Side-chain variants of a minibinder against TsaE

The target was TsaE, a tRNA threonylcarbamoyladenosine biosynthesis protein from Campylobacterales. The site was a largely helical surface on which hydrophobic side chains lay among polar and charged ones.

Target sequence: MIEKKEIIASVNELNLVSEYLYEILDKNCIIFLNGNLASGKTTLVSHIVGSLSLDSSVTSPTFTIQHLYGDNLYHYDLYRIETSDIFSLGIIEEFDKEGWHFIEWGGDTLERFLKSVDYTVVKIDIEPHLHERKYIIEKVS

Starting design, a 70-residue minibinder: REEEARRRVERERARFVELQSAQGMSAEEIAETLGILEEESGDDPSLLARIIARQGEKIAKDLRARAAAQ

The predicted pose of the binder on its target:
């Protein structure tokens, strides 16, 4: 099992990142997308959705912060959600659904919790690198 | 009023320990998970009680589903 992978890619080379992810992601897993505002977190998800030819998103009628692409790719933007609400409002239960769960703005507490209860968690840290971005990919549990 | 919330925390914590033990978690793992939830609640025992209760109910549902599948 790889411990940490670094990929340097421009926005036009996101296939380098996505093809690696297709090799290493389990069928069911949680993927934390970390990076500053405008770091490319949403752009990476959009690239993956397009690369896999998935249908347009369907917003969950229960959780407006959750979008489903195709049958099994979930995308969460937790920026405006208090961390305590993540634990109290039933969002954790959604992570049990089969597929890939990409989380923006999940935070350290949620990551530590999911690891402590044995979810499969992958972390992608996105950093600027000259005119490109560096993607640091790590399976953390 | 605060005393009621503290008693609820104690009940929910005890239930959570029992449920996680039934899932096979060690005492050290259970303590770690509870510590994370306590950090998130700050010093608000009503919030802490709700958070622990919600996570306990999730575990209870999982255990019931596993038993029904046997």

All structures were modelled, and every binding outcome was a prediction drawn from them rather than a measurement.

In the starting design, binder helices 2 and 3 covered target Phe87 and Phe113 with Thr33, Ile36, Leu37, Glu40, Ile51 and Gln55. Binder Glu39, Arg54 and Lys58 formed salt bridges with target Arg112, Glu93 and Asp96, respectively. All edits were to the binder, and each variant was made from, and compared with, the best design so far.

(1) With Glu39Asn and Lys58Trp, predicted affinity fell far below that of the starting design. Glu39 had paired with target Arg112, while Lys58 had lain against target Ile92 and Glu93, paired with Asp96 and hydrogen-bonded to Tyr119. The variant could not be placed reliably on the target. Lost charge pairing or the bulk of tryptophan may have been responsible, but the edits were not separated.

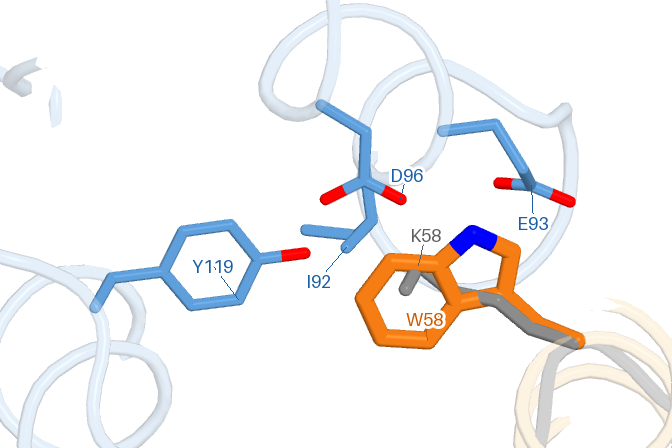
Lys58Trp laid onto the earlier design's pose, with the old side chain gray, the new one orange, and target Ile92, Glu93, Asp96 and Tyr119 blue. Throughout, dashed lines are the polar contacts of just the one model drawn; the text goes by what most predictions agree on, which may be fewer bonds.

(2) The variant with Glu29Arg and Asp62Arg behaved as a greatly improved binder in the prediction. On helix 2, Glu29 had made no lasting contact, whereas Arg29 formed a salt bridge with target Asp118, rested on Ser116 and hydrogen-bonded to its backbone. On helix 3, Arg62 replaced a like-charge approach to target Asp96 with a salt bridge. Both edits thus set positive charge beside target carboxylates, and both were carried forward.

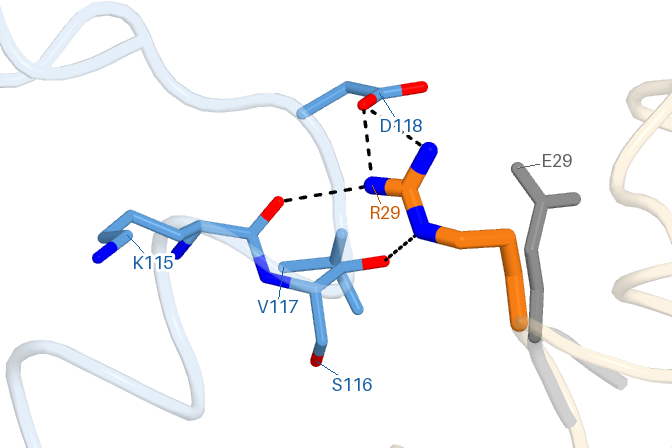
Glu29Arg with target Lys115, Ser116, Val117 and Asp118.

(3) Ile36Gln amounted to a large downgrade to predicted binding. Ile36, on helix 2, had packed against target Arg112 and Phe113, and with glutamine no dependable complex emerged. A polar amide was probably a poor substitute for a branched hydrocarbon against the aromatic ring.

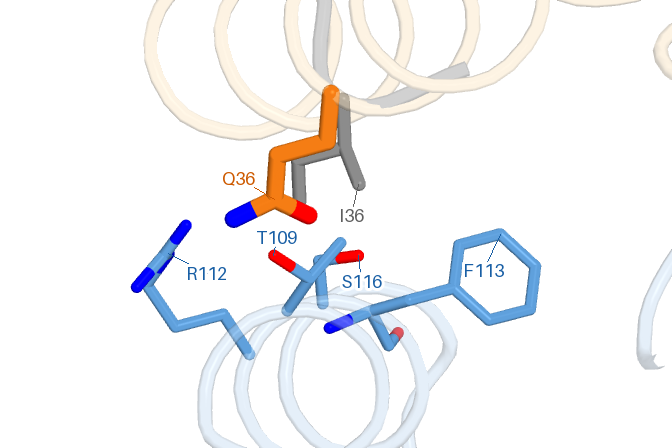
Ile36Gln with target Thr109, Arg112, Phe113 and Ser116.

(4) With Arg29Val and Gln55Ala, computed affinity was sharply diminished. Arg29 had engaged target Ser116 and Asp118, and Gln55, on helix 3, had touched target Phe113. The variant's binding mode was uncertain. Valine cannot form a salt bridge and alanine has little reach, so either shortening could have contributed.

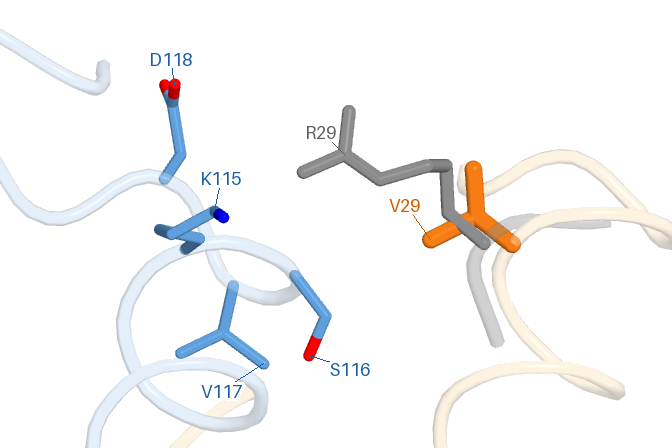
Arg29Val with target Lys115, Ser116, Val117 and Asp118.

(5) The variant with Arg29Leu and Ile36Tyr was modelled as a severely compromised binder. No reliable arrangement on the target was found. Leucine removed the charge that had faced target Asp118, and tyrosine may have been too large for the space Ile36 had filled beside target Arg112 and Phe113.

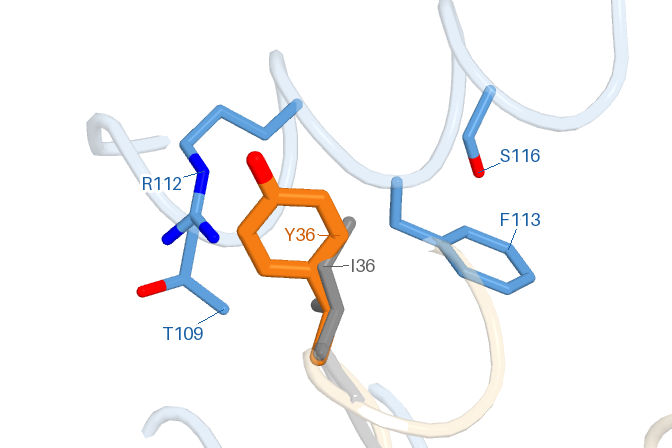
Ile36Tyr laid onto the earlier design's pose, with target Thr109, Arg112, Phe113 and Ser116.

(6) Arg29Ala alone was a large downgrade to expected binding. Ala29 kept none of the arginine's contacts with target Ser116 and Asp118. The surroundings also shifted: binder Glu32 replaced Glu39 as the partner of target Arg112, binder Thr33 left target Val117, and binder Gln20 hydrogen-bonded to the target backbone at Ser116. This single edit indicated that Arg29 mattered in its own right, probably through its length and charge.

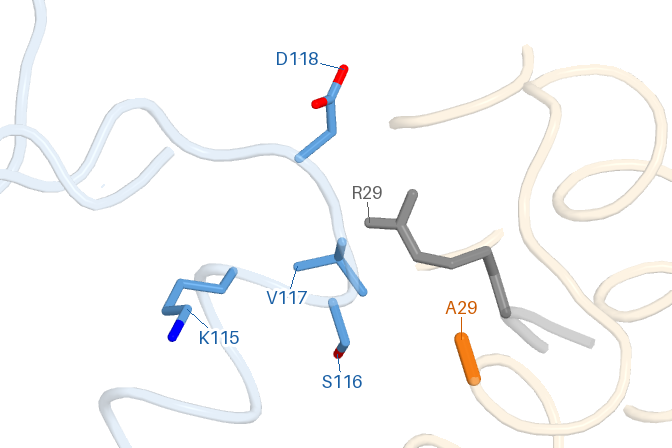
Arg29Ala with target Lys115, Ser116, Val117 and Asp118.

(7) With Arg29Phe and Leu37Gln, predicted affinity dropped steeply. Leu37, on helix 2, had contacted target Phe87 and Phe113, and the new complex was too uncertain to interpret. Glutamine plausibly suited that hydrophobic patch poorly, although losing the pairing of Arg29 with target Asp118 might alone have explained the drop.

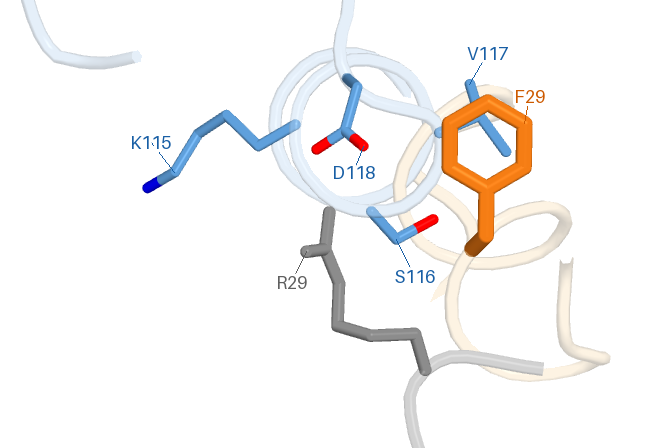
Arg29Phe laid onto the earlier design's pose, with target Lys115, Ser116, Val117 and Asp118.

(8) The variant with Met25Trp and Thr33Asn was predicted to be a much poorer binder. Met25, in a loop, had rested on target Val117 and Asp118. Thr33, on helix 2, had packed against target Phe113 and Val117 and hydrogen-bonded to Ser116. No clear binding mode remained. Tryptophan may have crowded the loop, or asparagine may have failed to replace threonine's compact combination of methyl and hydroxyl groups.

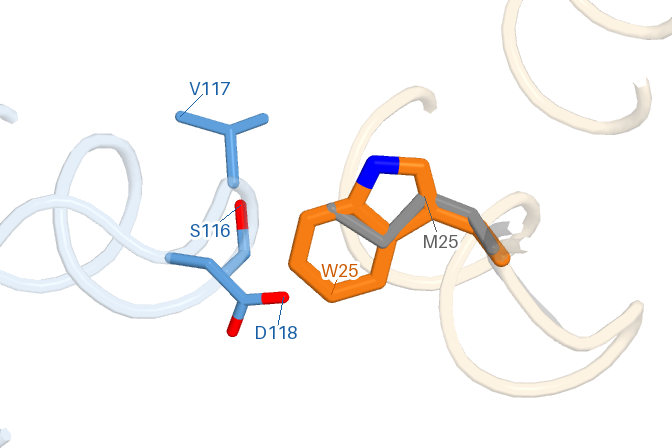
Met25Trp laid onto the earlier design's pose, with target Ser116, Val117 and Asp118.

(9) Ile36Tyr with Gln55Leu represented a large downgrade to modelled binding. Both original residues had touched target Phe113, and the variant had no trustworthy placement. Both replacements offered nonpolar surface, which suggested that shape also mattered around this ring, though neither edit could be blamed individually.

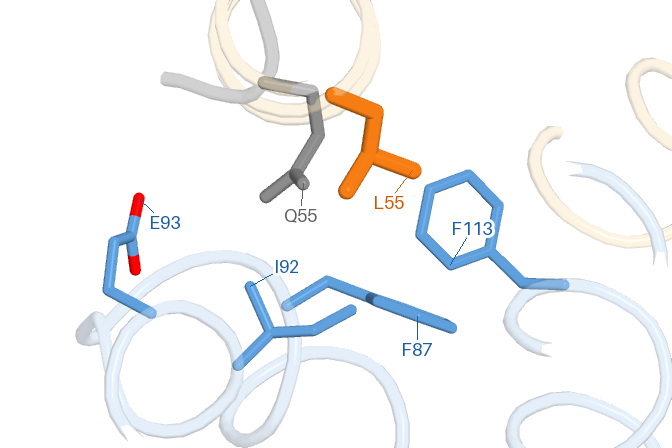
Gln55Leu with target Phe87, Ile92, Glu93 and Phe113.

(10) With Glu40Phe and Gln55Phe, computed affinity was diminished. On helix 2, Phe40 kept the glutamate's packing against target Thr83, Phe87 and Thr109 and added Ile86 and Leu110, but lost the hydrogen bond to Thr109. Phe55 reached target Phe87 and Ile92 as well as Phe113. The broader hydrophobic contact perhaps failed to offset the missing hydrogen bond and the loss of packing by binder Glu32 and Thr33 on target Ser116 and Val117.

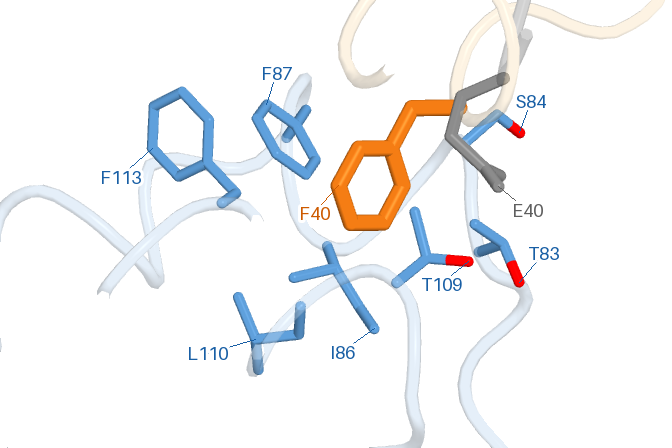
Glu40Phe with target Thr83, Ile86, Phe87, Thr109 and Leu110.

(11) The Lys58His variant behaved as a greatly improved binder in the prediction. His58, on helix 3, preserved the lysine's packing against target Ile92 and Glu93 and its hydrogen bond to Tyr119, and also touched and hydrogen-bonded to Asp96. Binder Gln55 regained a hydrogen bond to the target backbone at Phe87 that had been lost in variant 2. The compact imidazole, able to donate and accept hydrogen bonds, appeared well matched to this polar spot. The edit was carried forward.

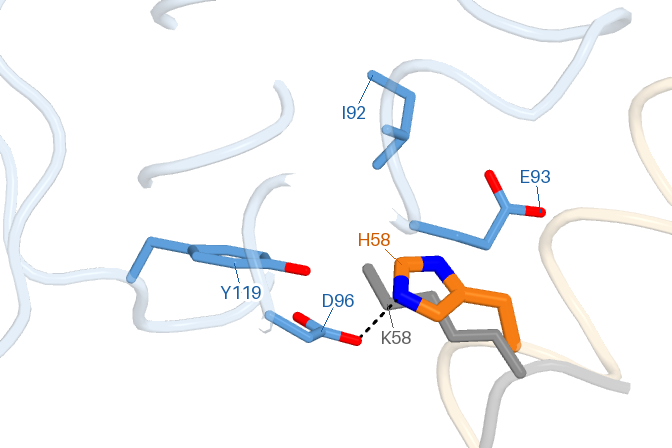
Lys58His with target Ile92, Glu93, Asp96 and Tyr119.

(12) Arg1Ser with Ser41Phe was an upgrade to predicted binding. Position 1, at the N-terminus, had no persistent target contact in either form. Ser41, on helix 2, had none either, but Phe41 packed against target Thr83, Ser84 and Phe87. Meanwhile, binder Arg29 left target Ser116, and binder Glu40 left target Phe87. The new aromatic packing offered a plausible explanation, although neither edit was tested alone. Both were carried forward.

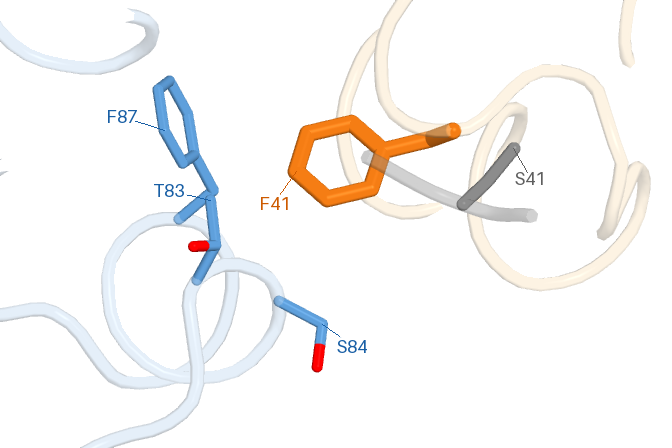
Ser41Phe with target Thr83, Ser84 and Phe87.

(13) With Ile36Ala and His58Leu, expected affinity declined. Ala36 still touched target Arg112 but no longer reached Phe113. Leu58 kept only target Glu93, giving up the packing on Ile92 and the hydrogen bonds to Asp96 and Tyr119. The loss could have come from either position or both.

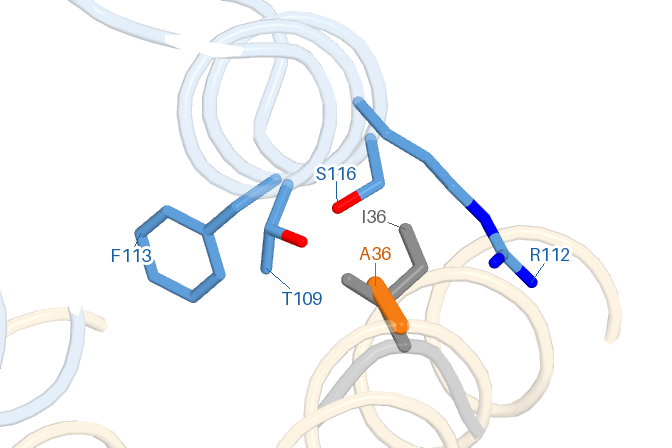
Ile36Ala with target Thr109, Arg112, Phe113 and Ser116.

(14) The Glu32Leu variant was modelled as a binder roughly equivalent to the best design so far. Glutamate and leucine at this helix 2 position both lay against target Ser116, suggesting that the contact did not depend on charge. The edit was not kept.

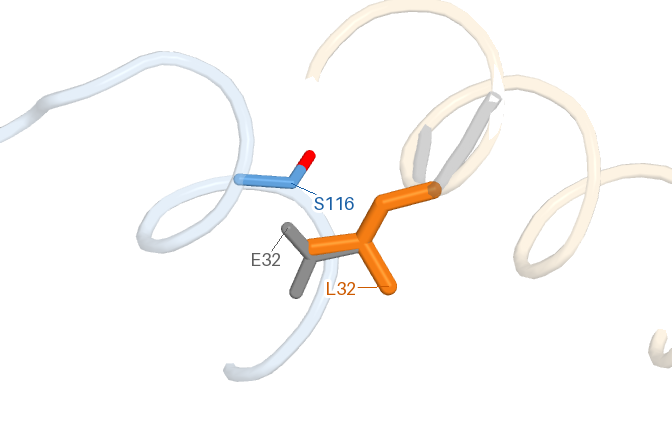
Glu32Leu with target Ser116.

(15) Ile59Val with Ala65Glu, both on helix 3, was essentially neutral for predicted binding. Ile59 had touched target Phe113 and Val117, whereas the shorter valine reached only Val117. Position 65 had no stable contact before or after. The contact between position 59 and target Phe113 seemed dispensable, and neither edit was kept.

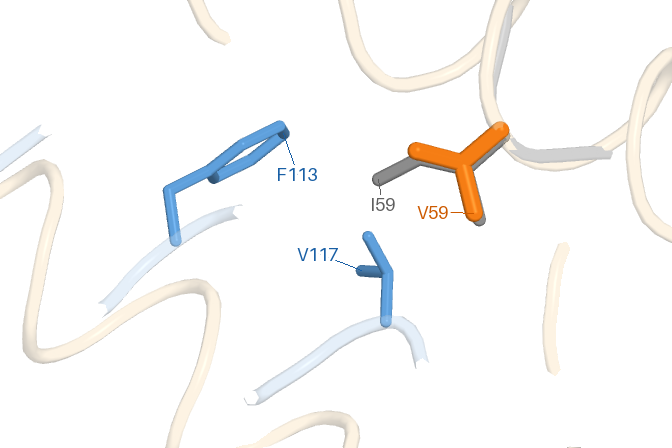
Ile59Val with target Phe113 and Val117.

(16) With Gln55Met, computed affinity stayed about the same. Methionine gave up the hydrogen bond to the target backbone at Phe87 but packed against Phe87 and Ile92 in addition to Phe113, while binder His58 lost contact with target Ile92. The new packing may have balanced these losses. Gln55 stayed in place.

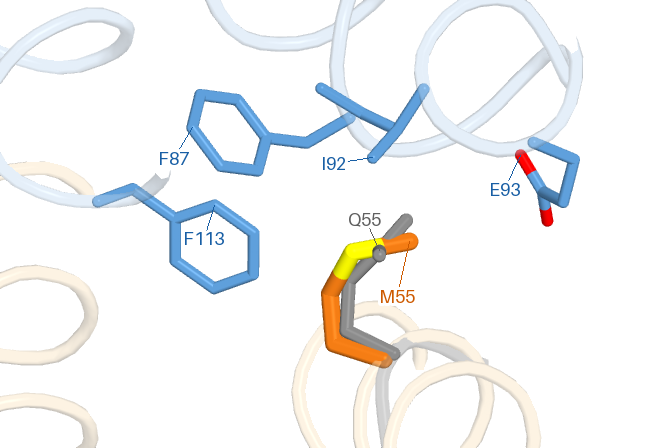
Gln55Met with target Phe87, Ile92, Glu93 and Phe113.

(17) The variant with Ile36Asp and His58Ile was predicted to be a severely compromised binder. Asp36 formed a salt bridge with target Arg112 but lost the isoleucine's packing, and binder Glu39 lost its own bridge to that arginine. Ile58 touched only target Glu93, with no hydrogen bond to Asp96 or Tyr119. The new charge pair apparently just replaced an existing one, leaving the other losses uncompensated.

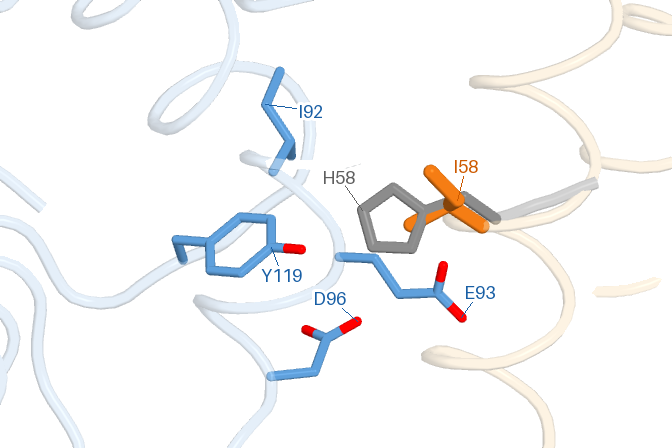
His58Ile with target Ile92, Glu93, Asp96 and Tyr119.

(18) Leu47Lys was a near-neutral edit for modelled binding. Leu47, on helix 3, had rested on target Ser84, and lysine kept that contact while adding a hydrogen bond to it. Such a bond may yield little where water competes for the same groups. The edit was not carried forward.

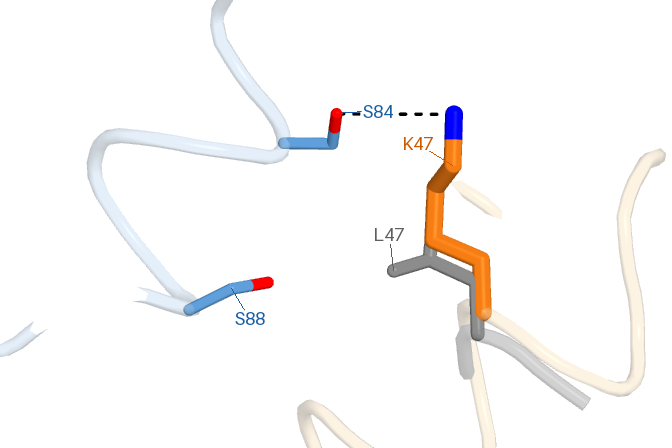
Leu47Lys with target Ser84 and Ser88.

(19) With Gln23Glu and Ile59Val, predicted affinity was approximately retained. Position 23, on helix 1, made no sustained target contact with either side chain. Val59 again held target Val117 and lost Phe113, in agreement with variant 15. Neither edit was kept.

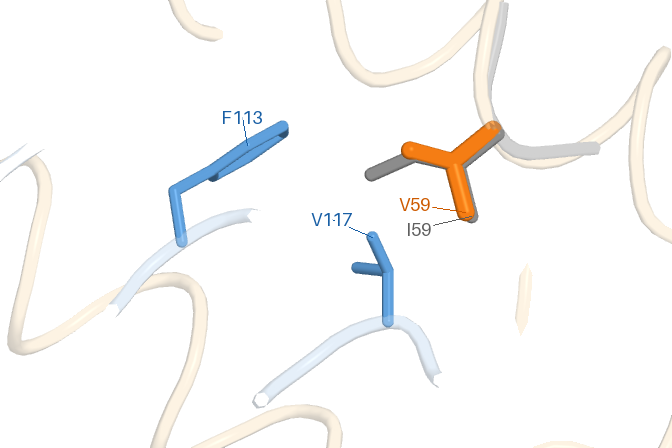
Ile59Val with target Phe113 and Val117.

The best design overall was variant 12, which differed from the start by Arg1Ser, Glu29Arg, Ser41Phe, Lys58His and Asp62Arg. Its predicted binding was far better than that of the starting design, and its interface was modelled with confidence.

Final sequence: SEEEARRRVERERARFVELQSAQGMSAERIAETLGILEEEFGDDPSLLARIIARQGEHIAKRLRARAAAQ

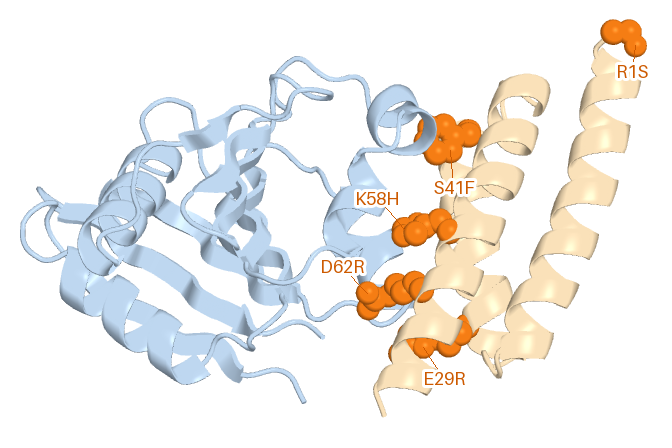
The whole final complex, with the target pale blue, the binder pale orange and the side chains that differ from the start as orange spheres.

The predictions favored a binder that covered target Phe87 and Phe113 with well-fitted nonpolar surface, supplied by Thr33, Ile36, Leu37, Phe41 and Ile51. Around this patch they favored complementary polar groups: arginines at binder positions 29 and 62 facing target Asp118 and Asp96, and histidine at 58 hydrogen-bonding to target Asp96 and Tyr119. The best design also paired binder Glu39, Glu40 and Arg54 with target Arg112, Thr109 and Glu93, respectively, although none of these was tested alone.

Leucine at binder position 32, lysine at 47, methionine at 55 and valine at 59 were tolerated without predicted gain. The clearest changes to avoid were removing Arg29 and making Ile36 polar. Paired edits also argued, less directly, against small or bulky residues at 36, hydrophobic residues at 58, and phenylalanines at both 40 and 55.